# A minibinder against a Dependentiae nucleotidyltransferase

The surface covered by this binder is mostly helical. A greasy stretch of leucine, isoleucine and phenylalanine runs beside a more polar region of glutamine, arginine, glutamate and tyrosine. It belongs to a nucleotidyltransferase from unclassified Candidatus Dependentiae, and the binder lays two helices across it.

Target sequence: MEALNGKYETCIQALKTLKEGIDSIDILKQQTFTGISNEDLKKIFRDSIIQRFEYSFDCVWKYLKLFLENQKIILEIKSPKYIFRQLMAIGIINEEECLTGMQMVDDRNLTTHLYNEKKTNEIAINILQYHKLMKTIMEKSKPELCLGSN

Starting binder: SEIIAQIEFLIAFLEGYLKTLERFLANPQKNKEKAEGEDAEEYQEQVAQILAQISRVKKQIAFARKLLEEEEEEEEEEEEEEGQ

Co-folded model of the target and the binder:
Amino acid sequence: MEALNGKYETCIQALKTLKEGIDSIDILKQQTFTGISNEDLKKIFRDSIIQRFEYSFDCVWKYLKLFLENQKIILEIKSPKYIFRQLMAIGIINEEECLTGMQMVDDRNLTTHLYNEKKTNEIAINILQYHKLMKTIMEKSKPELCLGSN
Amino acid sequence: SEIIAQIEFLIAFLEGYLKTLERFLANPQKNKEKAEGEDAEEYQEQVAQILAQISRVKKQIAFARKLLEEEEEEEEEEEEEEGQ
Repeated sequence: MEALNGKYETCIQALKTLKEGIDSIDILKQQTFTGISNEDLKKIFRDSIIQRFEYSFDCVWKYLKLFLENQKIILEIKSPKYIFRQLMAIGIINEEECLTGMQMVDDRNLTTHLYNEKKTNEIAINILQYHKLMKTIMEKSKPELCLGSN
Repeated sequence: SEIIAQIEFLIAFLEGYLKTLERFLANPQKNKEKAEGEDAEEYQEQVAQILAQISRVKKQIAFARKLLEEEEEEEEEEEEEEGQ
């Protein structure tokens, strides 16, 4: 239970930091910085958001693995895609959310070696919806729900 | 000066995340010291991941500070020439 609570809090803080990054870009566009004028600056902002997404995703799926194990679910496959399928099987997410989770896993795997600017921008555009999905899942997977599962 | 303000915002943005990452490091380091077997390897992997992210952010900050210095020098040179 202490390990589950600790991982949960790390996920919440990681997701908060990711949201702050997303919001900071919107604030920059709305104030005195109409658009980001320098390509190097744009790339650094984008890469920082992607980096926050990488960390948030890794924290969340590892938390969900532990959460499902504490629900007495035997995980035959320990991969992020299998975790999302199990969340759907127990009713935490629906089919559309599961498909978005599958896309998120694929995009996370691609962030390790991003050499293509077009693909990098496509991933960055999707991060807002991935943040919303992860936040929704975490709200339905709180540690106290395991205590009532007996 | 608009460019300078954007670079300064970027540096603050990156430094805020660096501080957050350093805070994240404390828990897995502590748990790694207490853990054995597969649990120790998992915490060691978490520590390595956070350290790699810290290294990337520090490089981005260094690059952004270099951009700031170059841009500040250019604006000072332009003001001296136009102020005459």

Every structure and outcome here is a computer prediction, and none is a laboratory measurement. Each design mutates the running best, initially the starting binder. Mutated positions are always the binder's, and the residues they touch are the target's.

## The start of helix 1 and target F33

Problem 1. Q6 touches target F33, R56 forms a salt bridge with E54, and Q60 lies against I44. What does Q6L/R56K/Q60F do?

Solution. Predicted affinity falls sharply, and the binder cannot be placed reliably. Lysine's shorter reach or phenylalanine's bulk may be responsible.

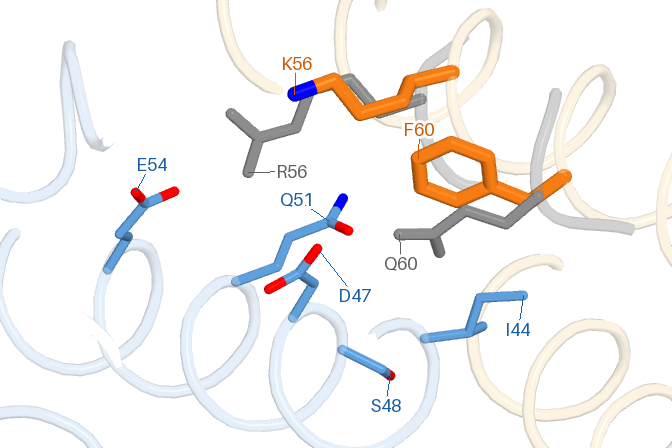
Q60F and R56K, overlaid on the earlier pose near target I44, Q51 and E54, with old side chains gray, new ones orange and target residues blue. In every panel, a dashed line is a polar contact in that particular model; the text counts only contacts that most of the models share.

Problem 2. Q6 and Q60 meet target F33 and I44, while E8 and E22 have no steady partner. How does Q6I/E8K/E22Q/Q60L fare?

Solution. It scores far below the running best, with an uncertain binding mode. Both designs so far make positions 6 and 60 hydrophobic, so added grease alone seems insufficient.

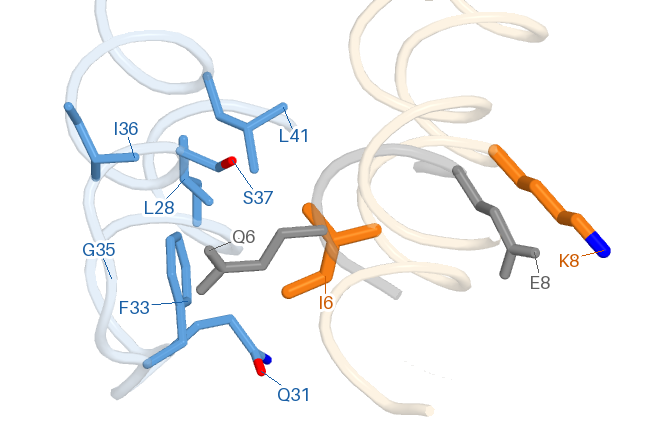
Q6I and E8K, with target L28, Q31, F33 and L41.

Problem 3. Q6 rests on target F33, V57 grazes Q51, and K58 and E70 lack steady contacts. What follows from Q6M/V57S/K58Y/E70R?

Solution. Predicted affinity rises, making this the running best. M6 reaches target L28, Q31, F33 and L41, and S57 hydrogen-bonds to Q51. Flexible methionine plausibly suits this largely nonpolar patch, though no mutation is tested alone.

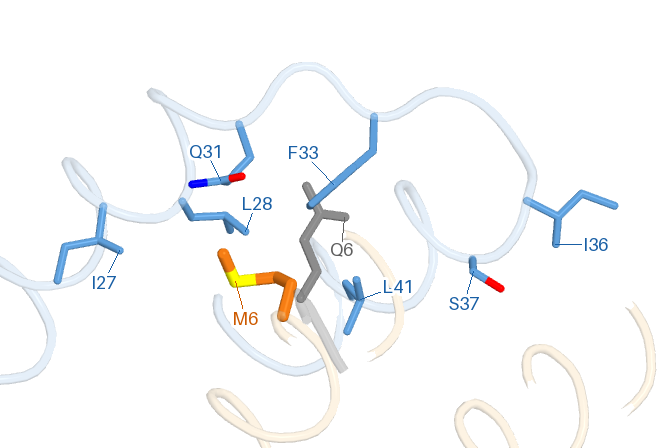
Q6M among target L28, Q31, F33 and L41.

Problem 4. I3 touches target F33, S37 and L41, L14 touches I44, and Y43 has no steady partner. What about I3F/L14H/Y43P?

Solution. This is expected to be a much weaker binder, and no reliable pose emerges. Proline may disrupt helix 2, and histidine is a polar neighbor for target I44.

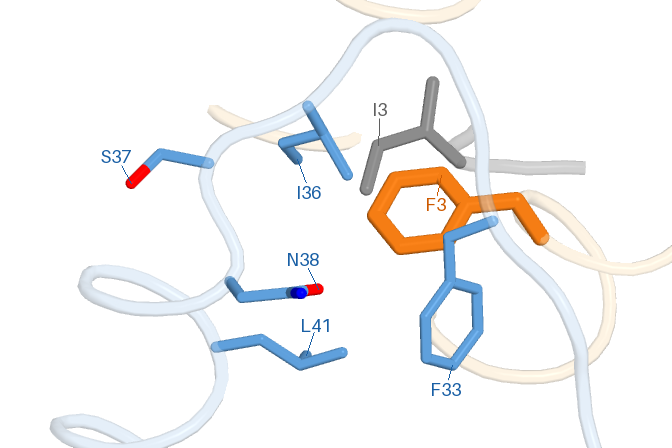
I3F near target F33, S37 and L41.

## The middle of helix 1

Problem 5. F9 sits against target S24, and Y17 against T17, Q51 and R52. What happens with F9Y/Y17F?

Solution. The design comes out ahead in the prediction and becomes the running best. Y9 hydrogen-bonds to target S24 and touches F45, while F17 trades T17 for Y55. A hydroxyl may be more useful beside the serine than near the tyrosine ring, but the two effects are not separated.

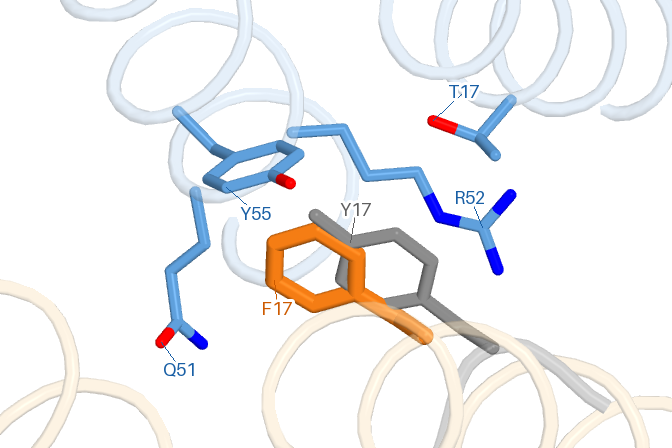
Y17F with target T17, Q51, R52 and Y55.

Problem 6. F13 nestles among target G21, F45, S48 and R52, while loop residue A35 has no steady contact. How does F13L/A35S compare?

Solution. Predicted affinity is much lower. L13 keeps target F45 and the backbone hydrogen bond to R52, but loses G21 and S48. The smaller side chain may underfill the site, although the loop mutation could also matter.

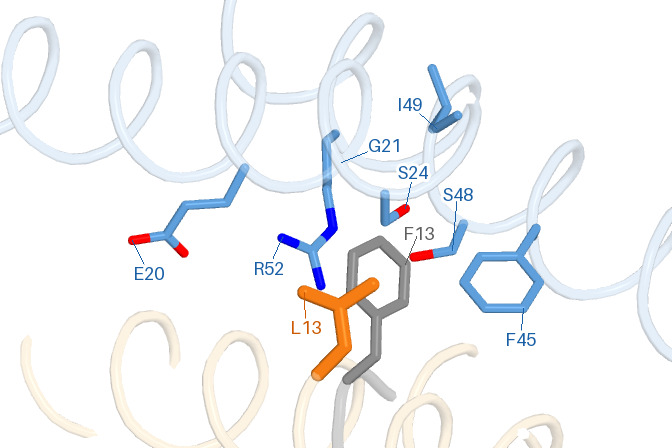
F13L with target G21, F45, S48 and R52.

Problem 7. M6 touches target Q31, F33, L41 and F45, F17 meets Q51, R52 and Y55, and E42 pairs with K62 and K65. What does M6Q/F17Y/E42D bring?

Solution. A steep fall in predicted affinity. Q6 hydrogen-bonds to target Q31 but loses L41 and F45, Y17 leaves Y55, and the shorter D42 forms neither salt bridge. The new bond probably cannot offset these losses.

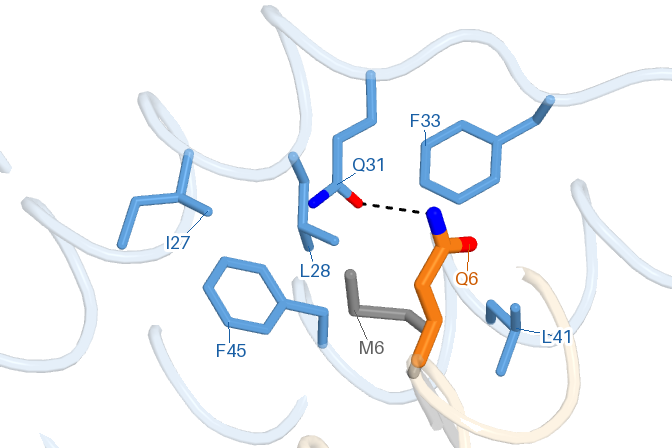
M6Q beside target Q31, F33, L41 and F45.

## Around target Q51 and Y55

Problem 8. Q46 touches target K62, I50 touches Y55, and Q60 and E71 hydrogen-bond to Q51 and S37. Where does Q46K/I50E/Q60E/E71D land?

Solution. It lands far behind in the prediction, without a dependable pose. Charge is a likely cause: K46 would face target K62, E60 would lie near D47, and E50 removes a nonpolar partner for Y55.

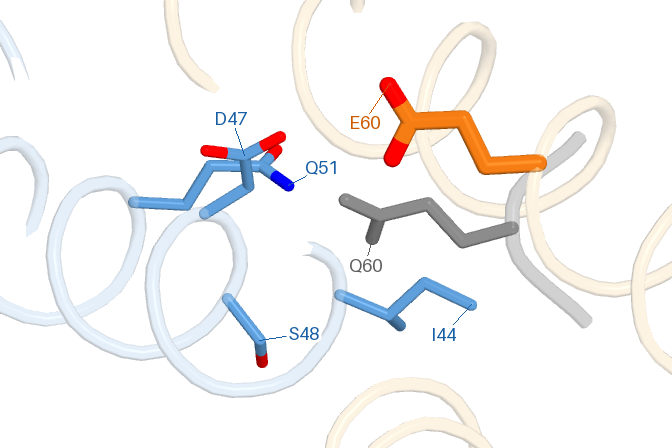
Q60E, overlaid on the earlier pose near target I44, D47 and Q51.

Problem 9. F17 contacts target Q51, R52 and Y55, while Q49 only brushes D58, R108 and T112. What is the effect of F17M/Q49F?

Solution. Predicted affinity falls. M17 keeps the same partners, and F49 lies against target E54 and D58. A greasy ring beside carboxylates may be costly, as may the hydrogen bonds lost from binder Q53 and Q60.

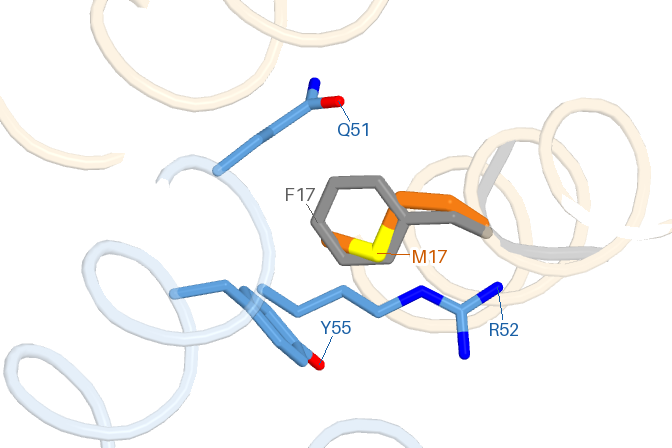
F17M with target Q51, R52 and Y55.

## Along target L41 and F45

Problem 10. I3 touches target F33 and L41, and F13 touches G21, F45, S48 and R52. How does I3M/F13L do?

Solution. Predicted affinity is about unchanged, and the running best stays. M3 meets target F33 and N38, and L13 meets E20, F45 and R52. Leucine is thus tolerated here, unlike in design 6. M3 may compensate, but the contacts do not explain the difference.

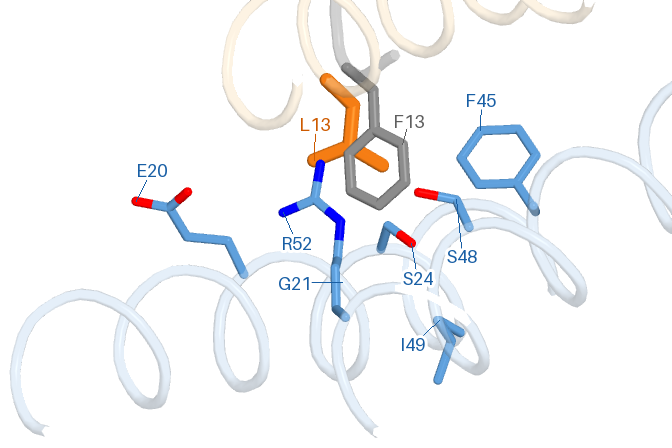
F13L with target E20, F45 and R52.

Problem 11. M6 covers the patch around target F33, and F13 lies between G21 and F45. What comes of M6Q/F13Q?

Solution. The design scores far below the running best and finds no settled position. Polar amides probably make poor substitutes for the nonpolar groups flanking target F45.

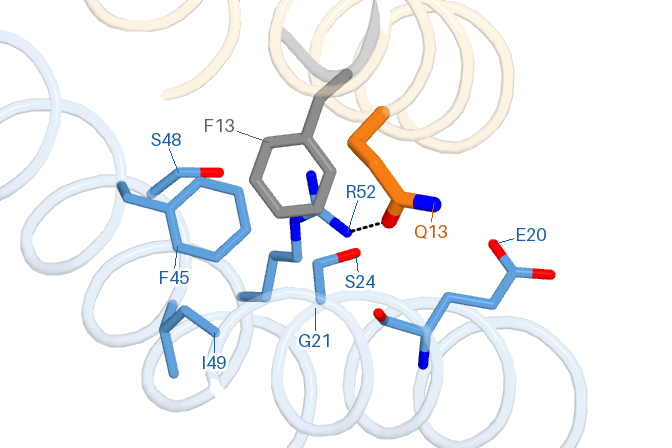
F13Q near target G21, F45, S48 and R52.

Problem 12. I3, I7 and L10 all touch target L41, L10 also meets I44 and F45, and R56 pairs with E54. What does I3Y/I7L/L10D/R56S do?

Solution. A much weaker binder is expected, with its placement unresolved. Burying aspartate among hydrophobic residues is the leading suspect, and serine cannot form the salt bridge.

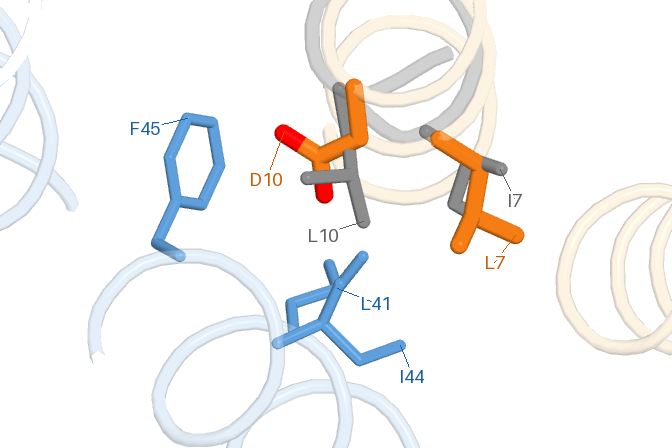
L10D and I7L, overlaid on the earlier pose near target L41, I44 and F45.

Problem 13. Y9 hydrogen-bonds to target S24 and shares F45 with F13, which also meets G21, S48 and R52. How does Y9R/F13L fare?

Solution. Predicted affinity drops a long way. R9 keeps the bond to target S24 but loses F45, and L13 again loses G21 and S48. Removing both rings probably leaves too little nonpolar contact.

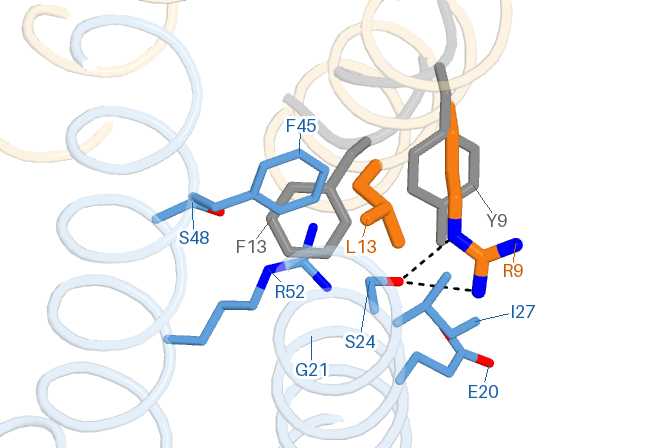
F13L and Y9R with target G21, S24, F45 and S48.

Problem 14. Y9 bonds to target S24, L10 spans L41, I44 and F45, Q49 grazes D58, and E71 bonds to S37. What about Y9M/L10V/Q49M/E71L?

Solution. It comes out far behind in the prediction. M9 only skims target I27 and V10 keeps just L41, while M49 and L71 meet polar D58 and S37. Reduced coverage of target I44 and F45 is a plausible cause.

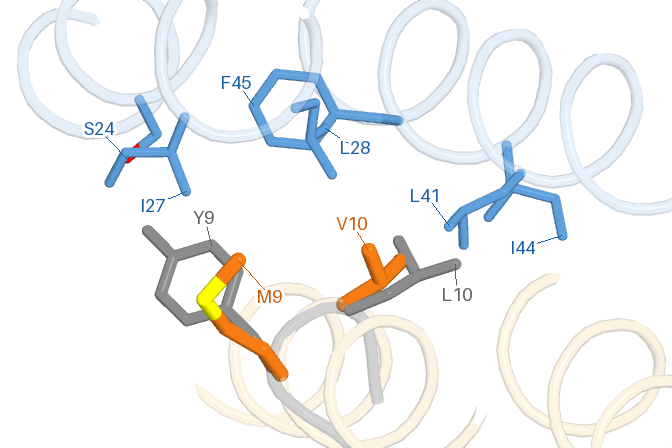
L10V and Y9M with target S24, L41, I44 and F45.

## Helix 2 and the rim of the interface

Problem 15. L14 touches target I44, Q46 touches K62, and Q53 hydrogen-bonds to E54 and the Q51 backbone. What follows from L14M/Q46E/Q53H?

Solution. Predicted affinity holds roughly level, so the running best stands. M14 keeps target I44, E46 drifts toward K7, and H53 bonds to Q51 and touches Y55. Gains and losses seem to balance.

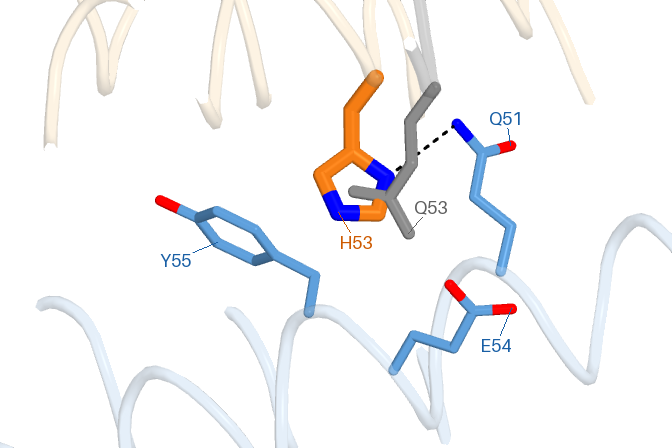
Q53H with target Q51, E54 and Y55.

Problem 16. E2 brushes target Q31 and F33, and F63 lies against D40 and I44. How does E2D/F63Y compare?

Solution. It scores about even and is not carried forward. Y63 keeps target I44 and hydrogen-bonds to D40. A bond at the rim may add little because water competes for it.

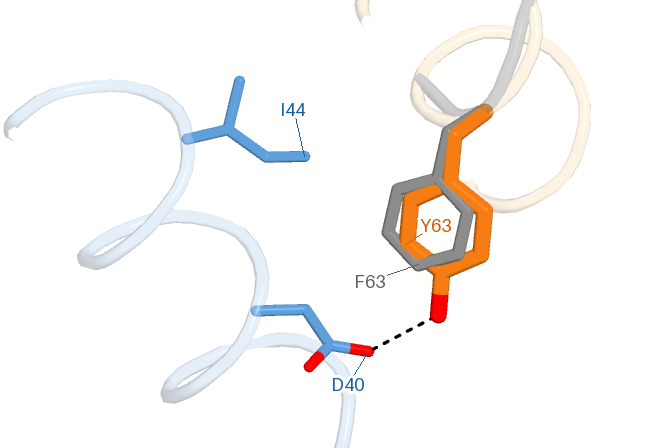
F63Y beside target D40 and I44.

Problem 17. I7 touches target L41, F13 sits by G21 and F45, and L21 touches Y55. What happens with I7P/F13W/L21R?

Solution. Predicted affinity is far lower, and no trustworthy complex forms. Proline could kink helix 1, tryptophan could crowd its site, and arginine puts charge into a nonpolar contact.

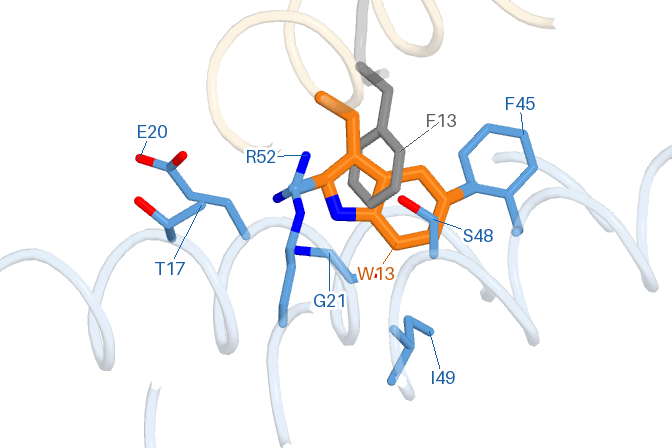
F13W near target G21, F45, S48 and R52.

Problem 18. I3 touches target F33 and L41, while E33, in the binder's loop, and K59 have no steady partners. What does I3M/E33A/K59Y do?

Solution. This is expected to be a stronger binder and becomes the running best. M3 meets target F33 and N38, A33 grazes A3 and K7, and Y59 has no steady contact. Binder K30 gains contact with target G6 and a salt bridge to E9. Removing a nearby glutamate may free that lysine, though the credit cannot be assigned.

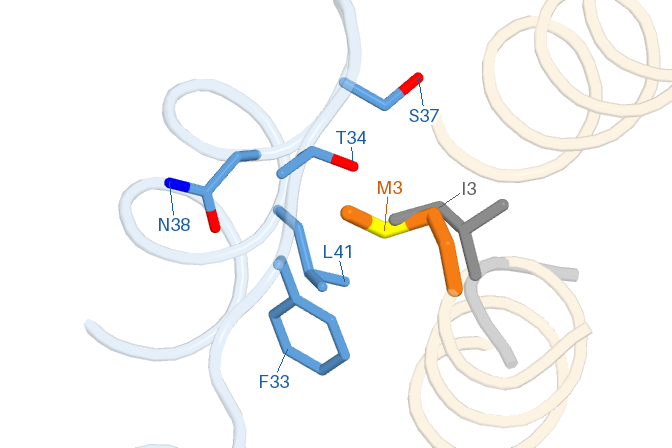
I3M with target F33, N38 and L41.

Problem 19. L10 spans target L41, I44 and F45, E38 pairs with K78, S57 grazes Q51, and L67 touches D40. How does L10M/E38I/S57V/L67Q fare?

Solution. Predicted affinity falls steeply, and the binding mode becomes uncertain. Isoleucine cannot keep the salt bridge, and methionine may fit less well than leucine.

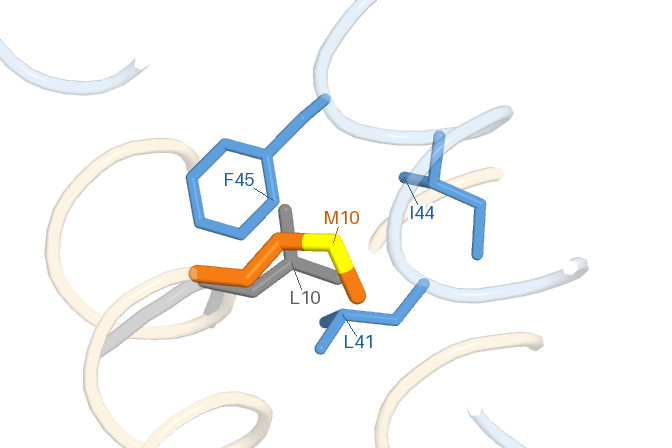
L10M, overlaid on the earlier pose near target L41, I44 and F45.

## The whole interface

The overall best is design 18, which scores far above the start and has a confidently predicted interface. It carries I3M/Q6M/F9Y/Y17F/E33A/V57S/K58Y/K59Y/E70R.

Final binder: SEMIAMIEYLIAFLEGFLKTLERFLANPQKNKAKAEGEDAEEYQEQVAQILAQISRSYYQIAFARKLLEREEEEEEEEEEEEGQ

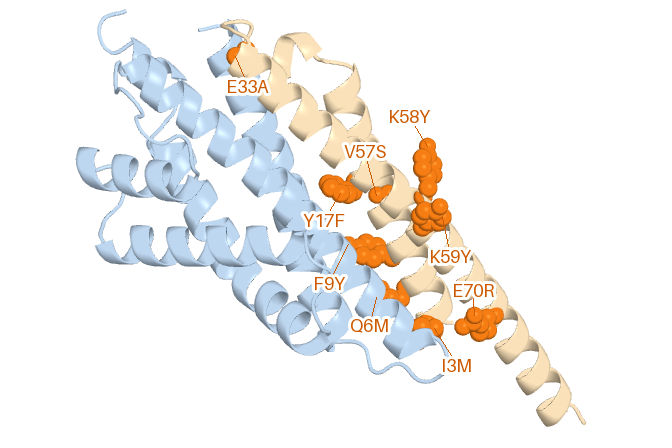
The final complex, with the target pale blue, the binder pale orange and side chains that differ from the start as orange spheres.

The predictions favor a nonpolar face on helix 1. Binder M3, M6, I7, L10 and L14 cover target F33, L41, I44 and F45. Tyrosine at 9 combines contact with target F45 and a hydrogen bond to S24. Phenylalanine is the safest choice at 13, where leucine is tolerated in only one combination. Binder F17, L21, F24 and I50 surround target Y55.

Elsewhere they favor matched polar partners: binder Q53, R56 and Q60 around target Q51 and E54, and binder K30, E38 and E42 opposite target E9, K78 and K65.

Since mutations come in groups, the cautions are inferences. The predictions argue against prolines within helices, charged or polar replacements on the nonpolar face, smaller side chains at 10, and greasy replacements for Q60 or a salt-bridging residue.